Design review of a minibinder against a PadR family regulator

The target is a PadR family transcriptional regulator from Bacteroidota, possibly a single domain of it.

Target sequence: MNIENTQRQMRKGVLEYCILSIIRRNDEAYPGDIIDEMKGAGLQLFEGTLYPLLNRLKNGGFLSYRWVESTSGPPRKYFRLTEKGEQFYVLLESTWNELVSGVEVLTAER

Starting binder sequence: EEKIKKALLLLAGQFEDEEFKEYAEEPIENGDIEKAIEILIKFFKKQGGEEYKEDYETFLKDEIKDLIERL

Modelled complex:
Amino acid sequence: MNIENTQRQMRKGVLEYCILSIIRRNDEAYPGDIIDEMKGAGLQLFEGTLYPLLNRLKNGGFLSYRWVESTSGPPRKYFRLTEKGEQFYVLLESTWNELVSGVEVLTAER
Amino acid sequence: EEKIKKALLLLAGQFEDEEFKEYAEEPIENGDIEKAIEILIKFFKKQGGEEYKEDYETFLKDEIKDLIERL
Repeated sequence: MNIENTQRQMRKGVLEYCILSIIRRNDEAYPGDIIDEMKGAGLQLFEGTLYPLLNRLKNGGFLSYRWVESTSGPPRKYFRLTEKGEQFYVLLESTWNELVSGVEVLTAER
Repeated sequence: EEKIKKALLLLAGQFEDEEFKEYAEEPIENGDIEKAIEILIKFFKKQGGEEYKEDYETFLKDEIKDLIERL
């Protein structure tokens, strides 16, 4: 059994919630900012995982983006939550709170 | 095609990972578009695993299209 794969699977369920939270909290976010915030929180997120996830969220109608020109490099996509994305975020927050409560019951008592 | 090559170069440049940029730039500059796409998908799989396979392909199609439309 590959422990790194198991660890990745455990984190997978919360990635969308974390990504949406960062974007919502900042009004809009560029992928580099999301990666920096995730790293600072101890939740390593690679560009090769983040970019496809952002695209899936956009195709689902939860995110929109705008191109921002850069004088020092290629243009950047800045993502923000749509109205559907805000509603989805509220549901994810509720689900996360229920999960945390349940996990605490099961793991905190030894 | 020349627009596809330019789009791939812009796509590769969006990433901050210097190792990723070096991985992708050579096949793109050599005009081997099929090879470049193959390398990009392998790199995504290395970082995110096999379970996101369809997301990698969809992202590449969508992003290349978006970048070509800007050109």

All structures and outcomes described here are computed predictions, not experimental measurements.

The first mutant carries the swaps E16R and F44M. Binder loop residue Glu16 makes a backbone hydrogen bond to target Glu47, and Phe44, in helix 3, rests against target Gly48. The pair is computed to be favorable and becomes the parent sequence, the running best on which further mutants are built. Arg16 keeps the backbone bond and adds a salt bridge to target Asp36, while Met44 reaches target Pro52 as well as Gly48. A positive charge probably suits this acidic patch, and a flexible methionine may fit more closely, but the credit cannot be divided.

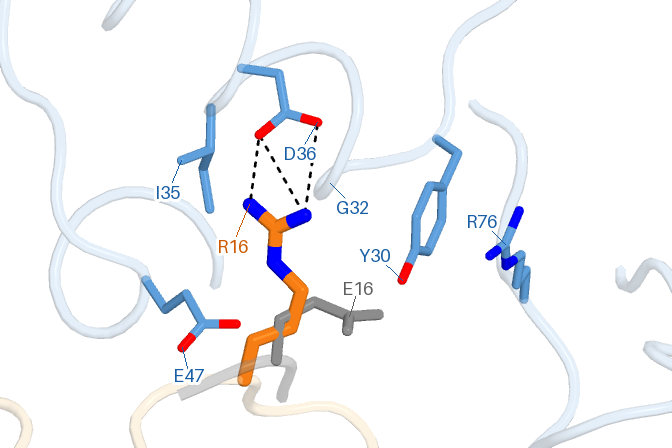
E16R with target Tyr30, Gly32, Ile35, Asp36, Glu47 and Arg76; in close-ups the old side chain is gray, the new one orange and target residues blue. These views use one predicted model apiece and draw its polar contacts as dashes; the text goes by what most predictions agree on, which may be fewer bonds.

R16G and E63Y replace the new arginine and binder Glu63, which sits in helix 4 and pairs with target Lys77. This mutant is computed to be strongly unfavorable. Gly16 has no stable contact, Tyr63 only grazes Lys77, and binder Asp17 loses its backbone bond to target Glu47. Removing charge pairs at separate sites likely loosens the interface.

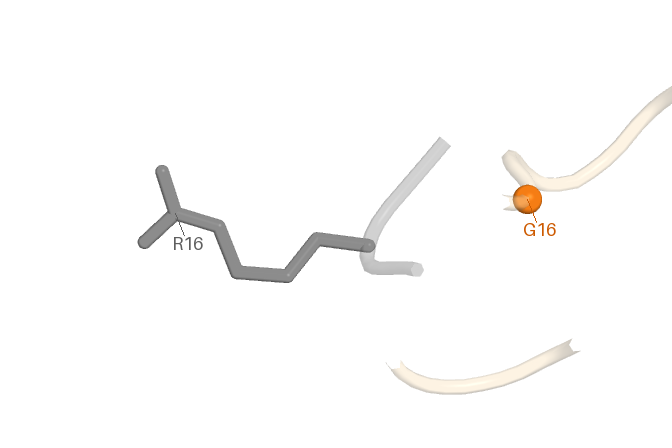
R16G, with the old binder laid onto the new pose and no target residue near enough to draw.

The next mutant combines R16L, at the partner of target Asp36, with D62N, at a helix 4 aspartate that hydrogen-bonds to target Asn55 and Asn59. The result is computed to be unfavorable. Asn62 preserves those bonds, but Leu16 makes no lasting contact and binder Asp17 again lets go of the target. The loop is the likelier culprit, since leucine offers nothing to an acidic surface.

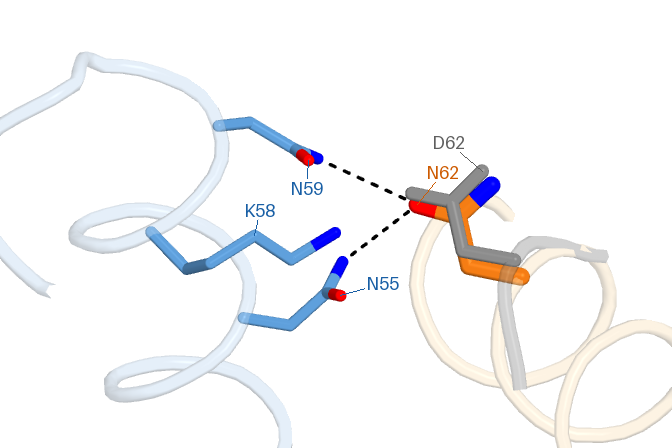
D62N with target Asn55, Lys58 and Asn59.

R16Y and D17E change adjacent loop residues whose backbones both bond to target Glu47. Together they are computed to be unfavorable. Neither Tyr16 nor Glu17 holds on to the target. Even backbone bonds appear to depend on the side chains that position this loop.

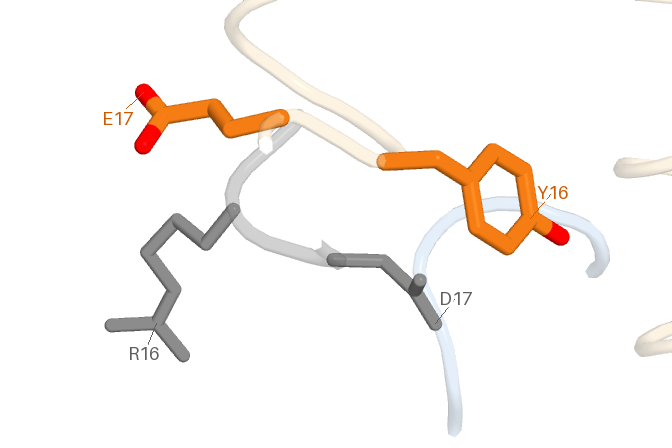
R16Y and D17E, with the old binder laid onto the new pose and no target residue within drawing range.

F59Y adds a hydroxyl to a helix 4 ring that lies against target Tyr51, Pro52 and Asn55. The swap is computed to be favorable and joins the parent sequence. Tyr59 touches the same residues, while binder Gln14 picks up target Pro74 and binder Asp66 pairs with target Lys58. The hydroxyl may suit a partly polar site, though it shows no hydrogen bond that would explain the gain.

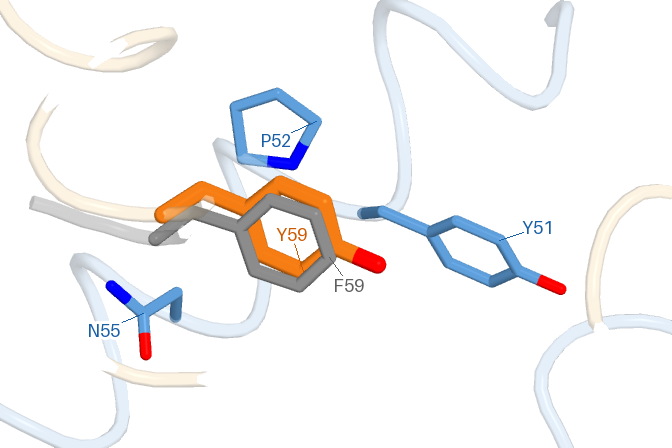
F59Y with target Tyr51, Pro52 and Asn55.

D62E lengthens the acid bonded to target Asn55 and Asn59, and R70G removes a helix 4 side chain that lies on target Trp67 and Pro75 and pairs with Glu69. The combination is computed to be unfavorable. Glu62 keeps the hydrogen bonds and takes over target Lys58 from binder Asp66, but Gly70 contacts nothing consistently. Losing the arginine's packing and charge probably dominates, and glycine also tends to fray helices.

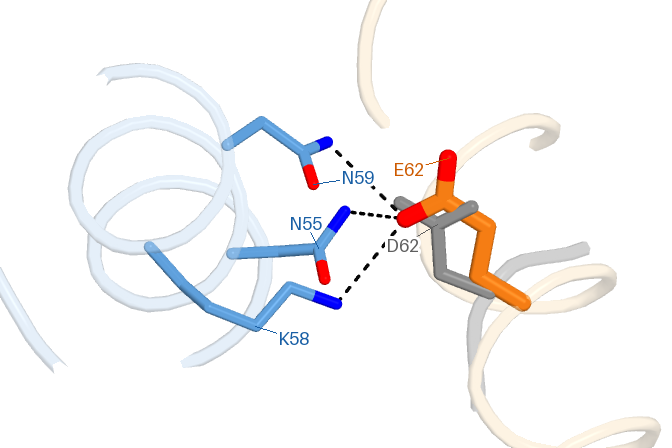
D62E with target Asn55, Lys58 and Asn59.

G48A puts a methyl group on binder Gly48, a helix 3 residue that just brushes target Thr49. On its own, the swap is computed to be unfavorable. Ala48 meets target Gly48 and Thr49, yet binder Gln47 slips off that glycine and binder Asp17 loses its backbone bond. In this background the methyl may displace its neighbors.

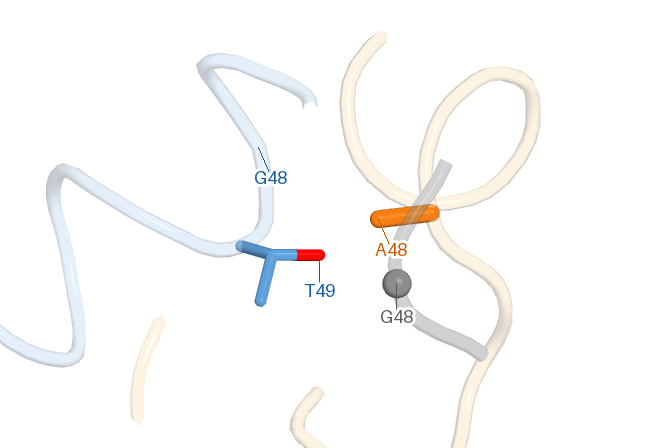
G48A with target Gly48 and Thr49.

Y56M replaces a helix 4 tyrosine that leans on target Pro52. It is computed to be roughly neutral, so the parent sequence stays. Met56 covers the same proline, and contacts gained elsewhere are offset by others lost. The site seems to need nonpolar contact more than an aromatic ring.

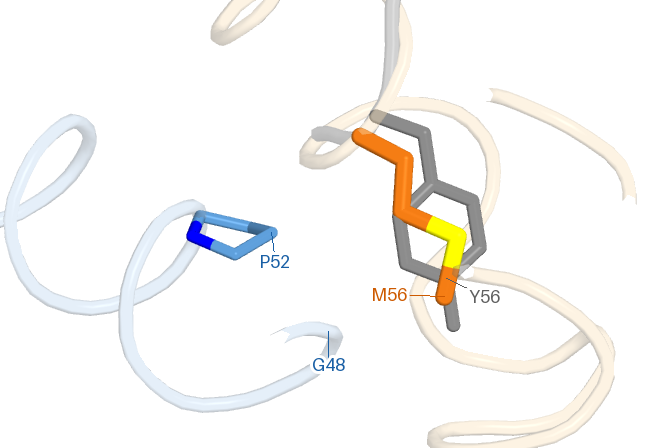
Y56M with target Gly48 and Pro52.

G48E and R70K alter the binder glycine beside target Thr49 and the arginine over target Trp67, Glu69 and Pro75. This mutant is computed to be unfavorable. Lys70 reproduces the arginine's contacts, and Glu48 bonds to Thr49 and touches target Phe46 and Gly48. However, binder Gln47 loses Phe46 and binder Asp17 loses its backbone bond. Crowding at position 48 is plausible, though a cost from lysine cannot be excluded.

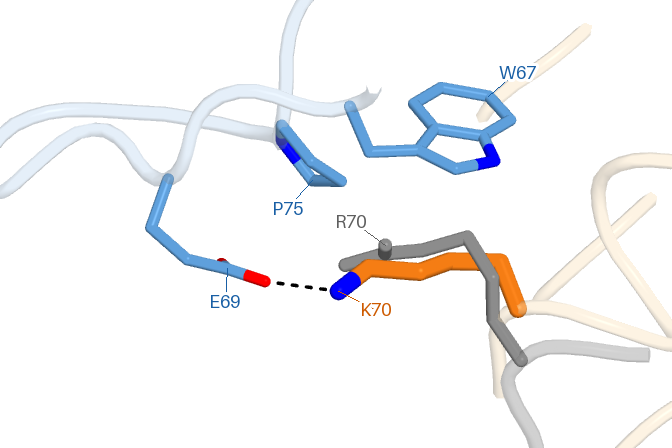
R70K with target Trp67, Glu69 and Pro75.

M44Q and L67V act on nonpolar contacts: binder Met44 on target Gly48 and Pro52, and binder Leu67, in helix 4, on target Trp67. The outcome is computed to be strongly unfavorable. Gln44 bonds to the Gly48 backbone but gives up Pro52, and binder Phe15 comes off target Tyr51. Val67 still reaches the tryptophan. Burying a polar amide may be costly, and valine is a poorer helix former than leucine.

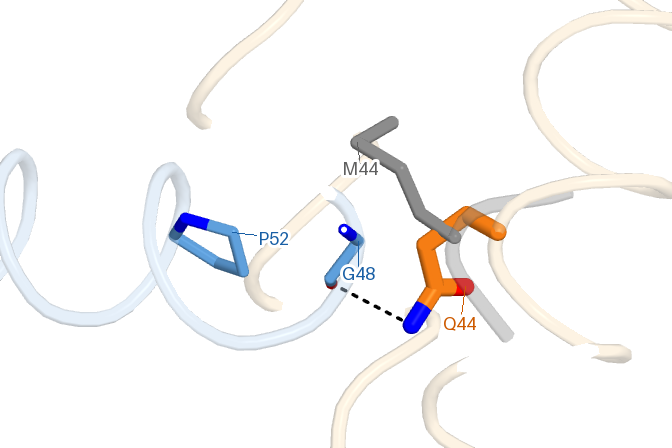
M44Q with target Gly48 and Pro52.

D62Y and E63L replace the binder acids that engage target Asn55, Asn59 and Lys77. The pair is computed to be strongly unfavorable. No reliable binding arrangement is predicted, so the new contacts cannot be read. Hydrophobic side chains are presumably a poor match for this polar, basic stretch.

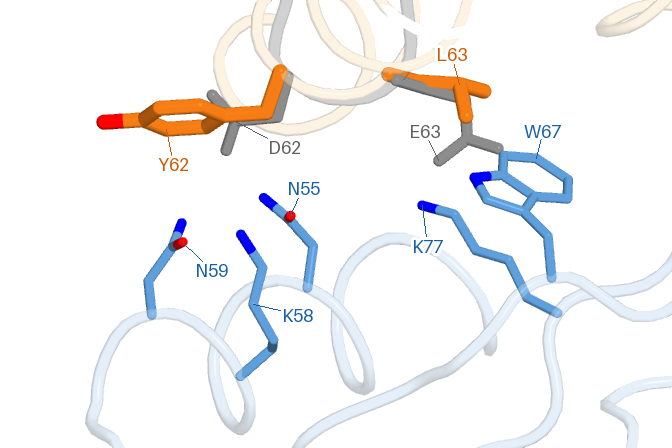
D62Y and E63L with target Asn55, Lys58, Asn59, Trp67 and Lys77.

Another mutant pairs E63L with R16W, replacing the partners of target Lys77 and Asp36. It too is computed to be strongly unfavorable, and the binder's placement is again uncertain. E63L is common to both unresolved complexes, which suggests that Glu63 is an anchor, although it is never changed alone.

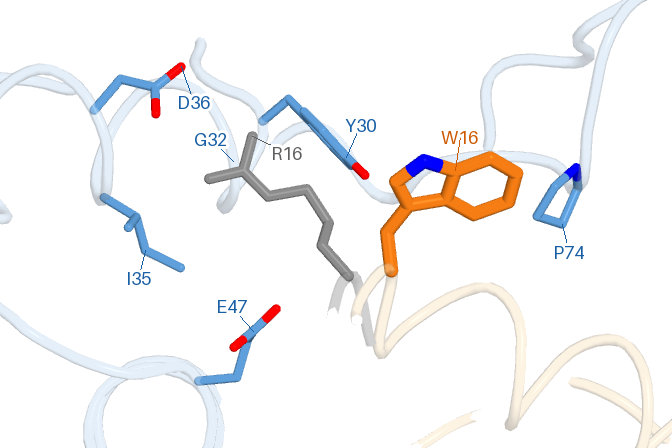
R16W with target Tyr30, Gly32, Ile35, Asp36, Glu47 and Pro74.

G48A returns alongside Y56I, changing the binder glycine near target Thr49 and the tyrosine on target Pro52. This combination is computed to be favorable, and both swaps enter the parent sequence. Ala48 rests on Thr49, Ile56 covers Pro52, and binder Tyr52 gains target Lys12 and Leu53. Binder Gln47 and Asp17 keep the contacts they lost with alanine alone. The smaller residue at 56 may make room for the methyl, or isoleucine may simply supply the benefit; it is not tested separately.

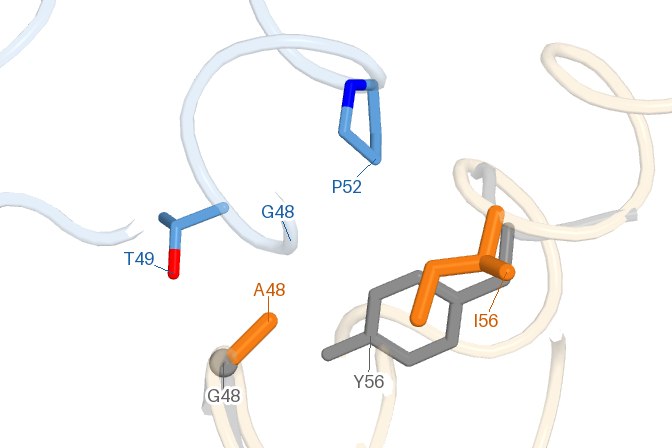
Y56I and G48A with target Gly48, Thr49 and Pro52.

G13A and T58Q involve marginal contacts, binder Gly13 in helix 1 with target Pro74 and binder Thr58 in helix 4 with target Asn55 and Asn59. The change is computed to be about neutral and is not kept. Ala13 meets Pro74 as binder Leu10 leaves it, apparently an even trade, and Gln58 remains peripheral.

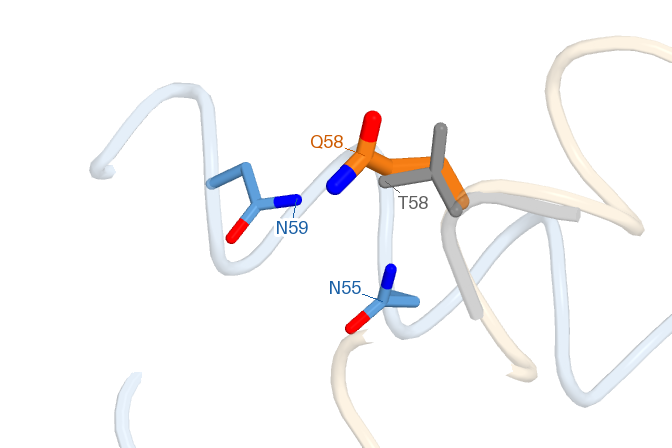
T58Q with target Asn55 and Asn59.

R16I and L67K replace the binder residues that engage target Asp36 and Glu47 at one site and Trp67 at another. They are computed to be unfavorable. Neither Ile16 nor Lys67 settles on the target, and binder Gln14 and Asp17 lose backbone bonds. Each swap probably mismatches its site, putting a hydrophobe by acids and a charge by an aromatic ring.

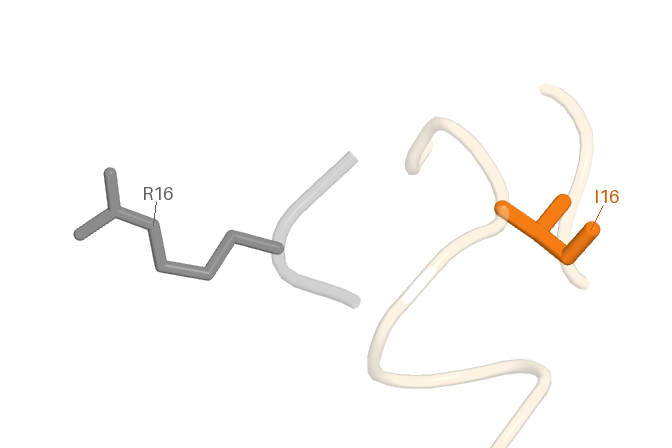
R16I, with the old binder laid onto the new pose and no target residue close by to draw.

K45I changes a helix 3 lysine that stays clear of the target, and E51D shortens a helix 4 acid paired with target Lys12. The mutant is computed to be essentially neutral, leaving the parent sequence in place. Ile45 also stays clear, while Asp51 pairs with both target Arg8 and Lys12. An extra salt bridge may be worth little if exposed to water.

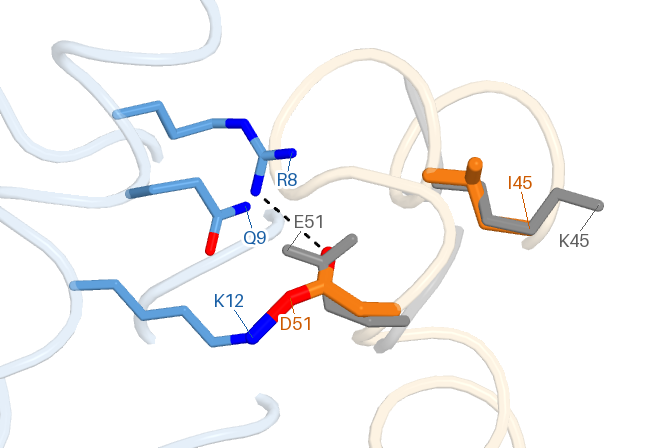
E51D and K45I with target Arg8, Gln9 and Lys12.

R16I is next combined with D62R, replacing the binder's links to target Asp36 and Glu47 and to Asn55 and Asn59. These swaps are computed to be unfavorable. Ile16 again finds no partner, and Arg62 loses the hydrogen bonds and sits near target Lys58. Repulsion between the positive charges likely compounds the loss at the loop.

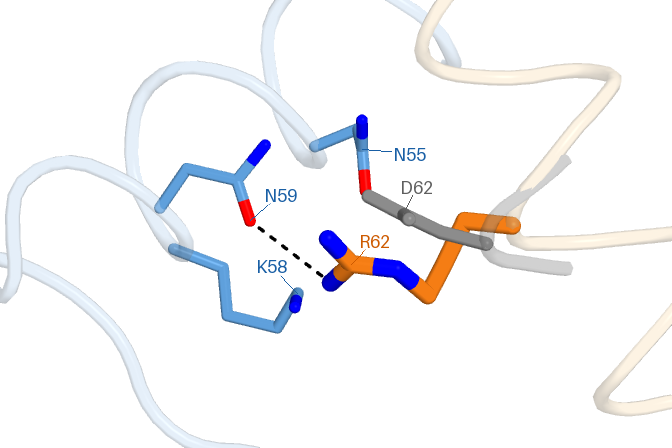
D62R with target Asn55, Lys58 and Asn59.

The best design overall carries E16R, F44M, G48A, Y56I and F59Y. It is computed to be far more favorable than the start, with a confidently predicted interface.

Final binder sequence: EEKIKKALLLLAGQFRDEEFKEYAEEPIENGDIEKAIEILIKFMKKQAGEEYKEDIETYLKDEIKDLIERL

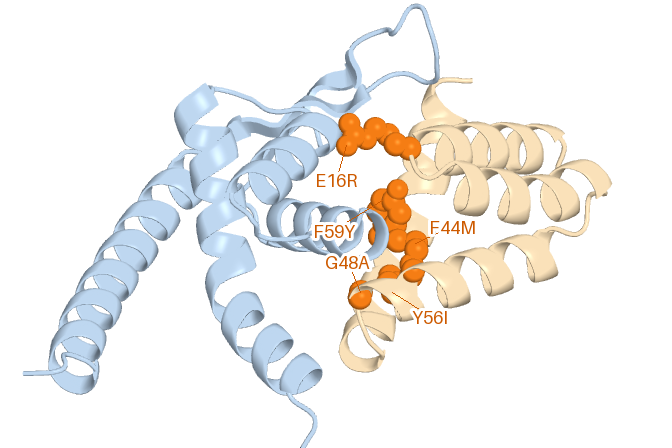
The final complex, with the target pale blue, the binder pale orange and side chains that differ from the start as orange spheres.

The predictions favor a largely nonpolar center on target Gly48, Thr49, Tyr51 and Pro52, supplied by binder Phe15, Met44, Ile56 and Tyr59, with Gln47 hydrogen-bonding to the target. Ala48 is supported only together with Ile56. In the binder loop, they favor Arg16 facing target Asp36, with the backbones of Arg16 and Asp17 held against target Glu47.

Along binder helix 4, the predictions favor Asp62 for target Asn55 and Asn59, an acid at 51 for Lys12, Asp55 for Arg56, and Glu63 and Asp66 for Lys77. Binder Leu67 and a long basic residue at 70 cover target Trp67. Binder positions 13, 45 and 58 appear tolerant. The swaps to avoid, judged mostly from paired changes, are glycine or hydrophobes at 16, a polar residue at 44, glutamate at 48, tyrosine or arginine at 62, loss of the acid at 63, lysine at 67 and glycine at 70.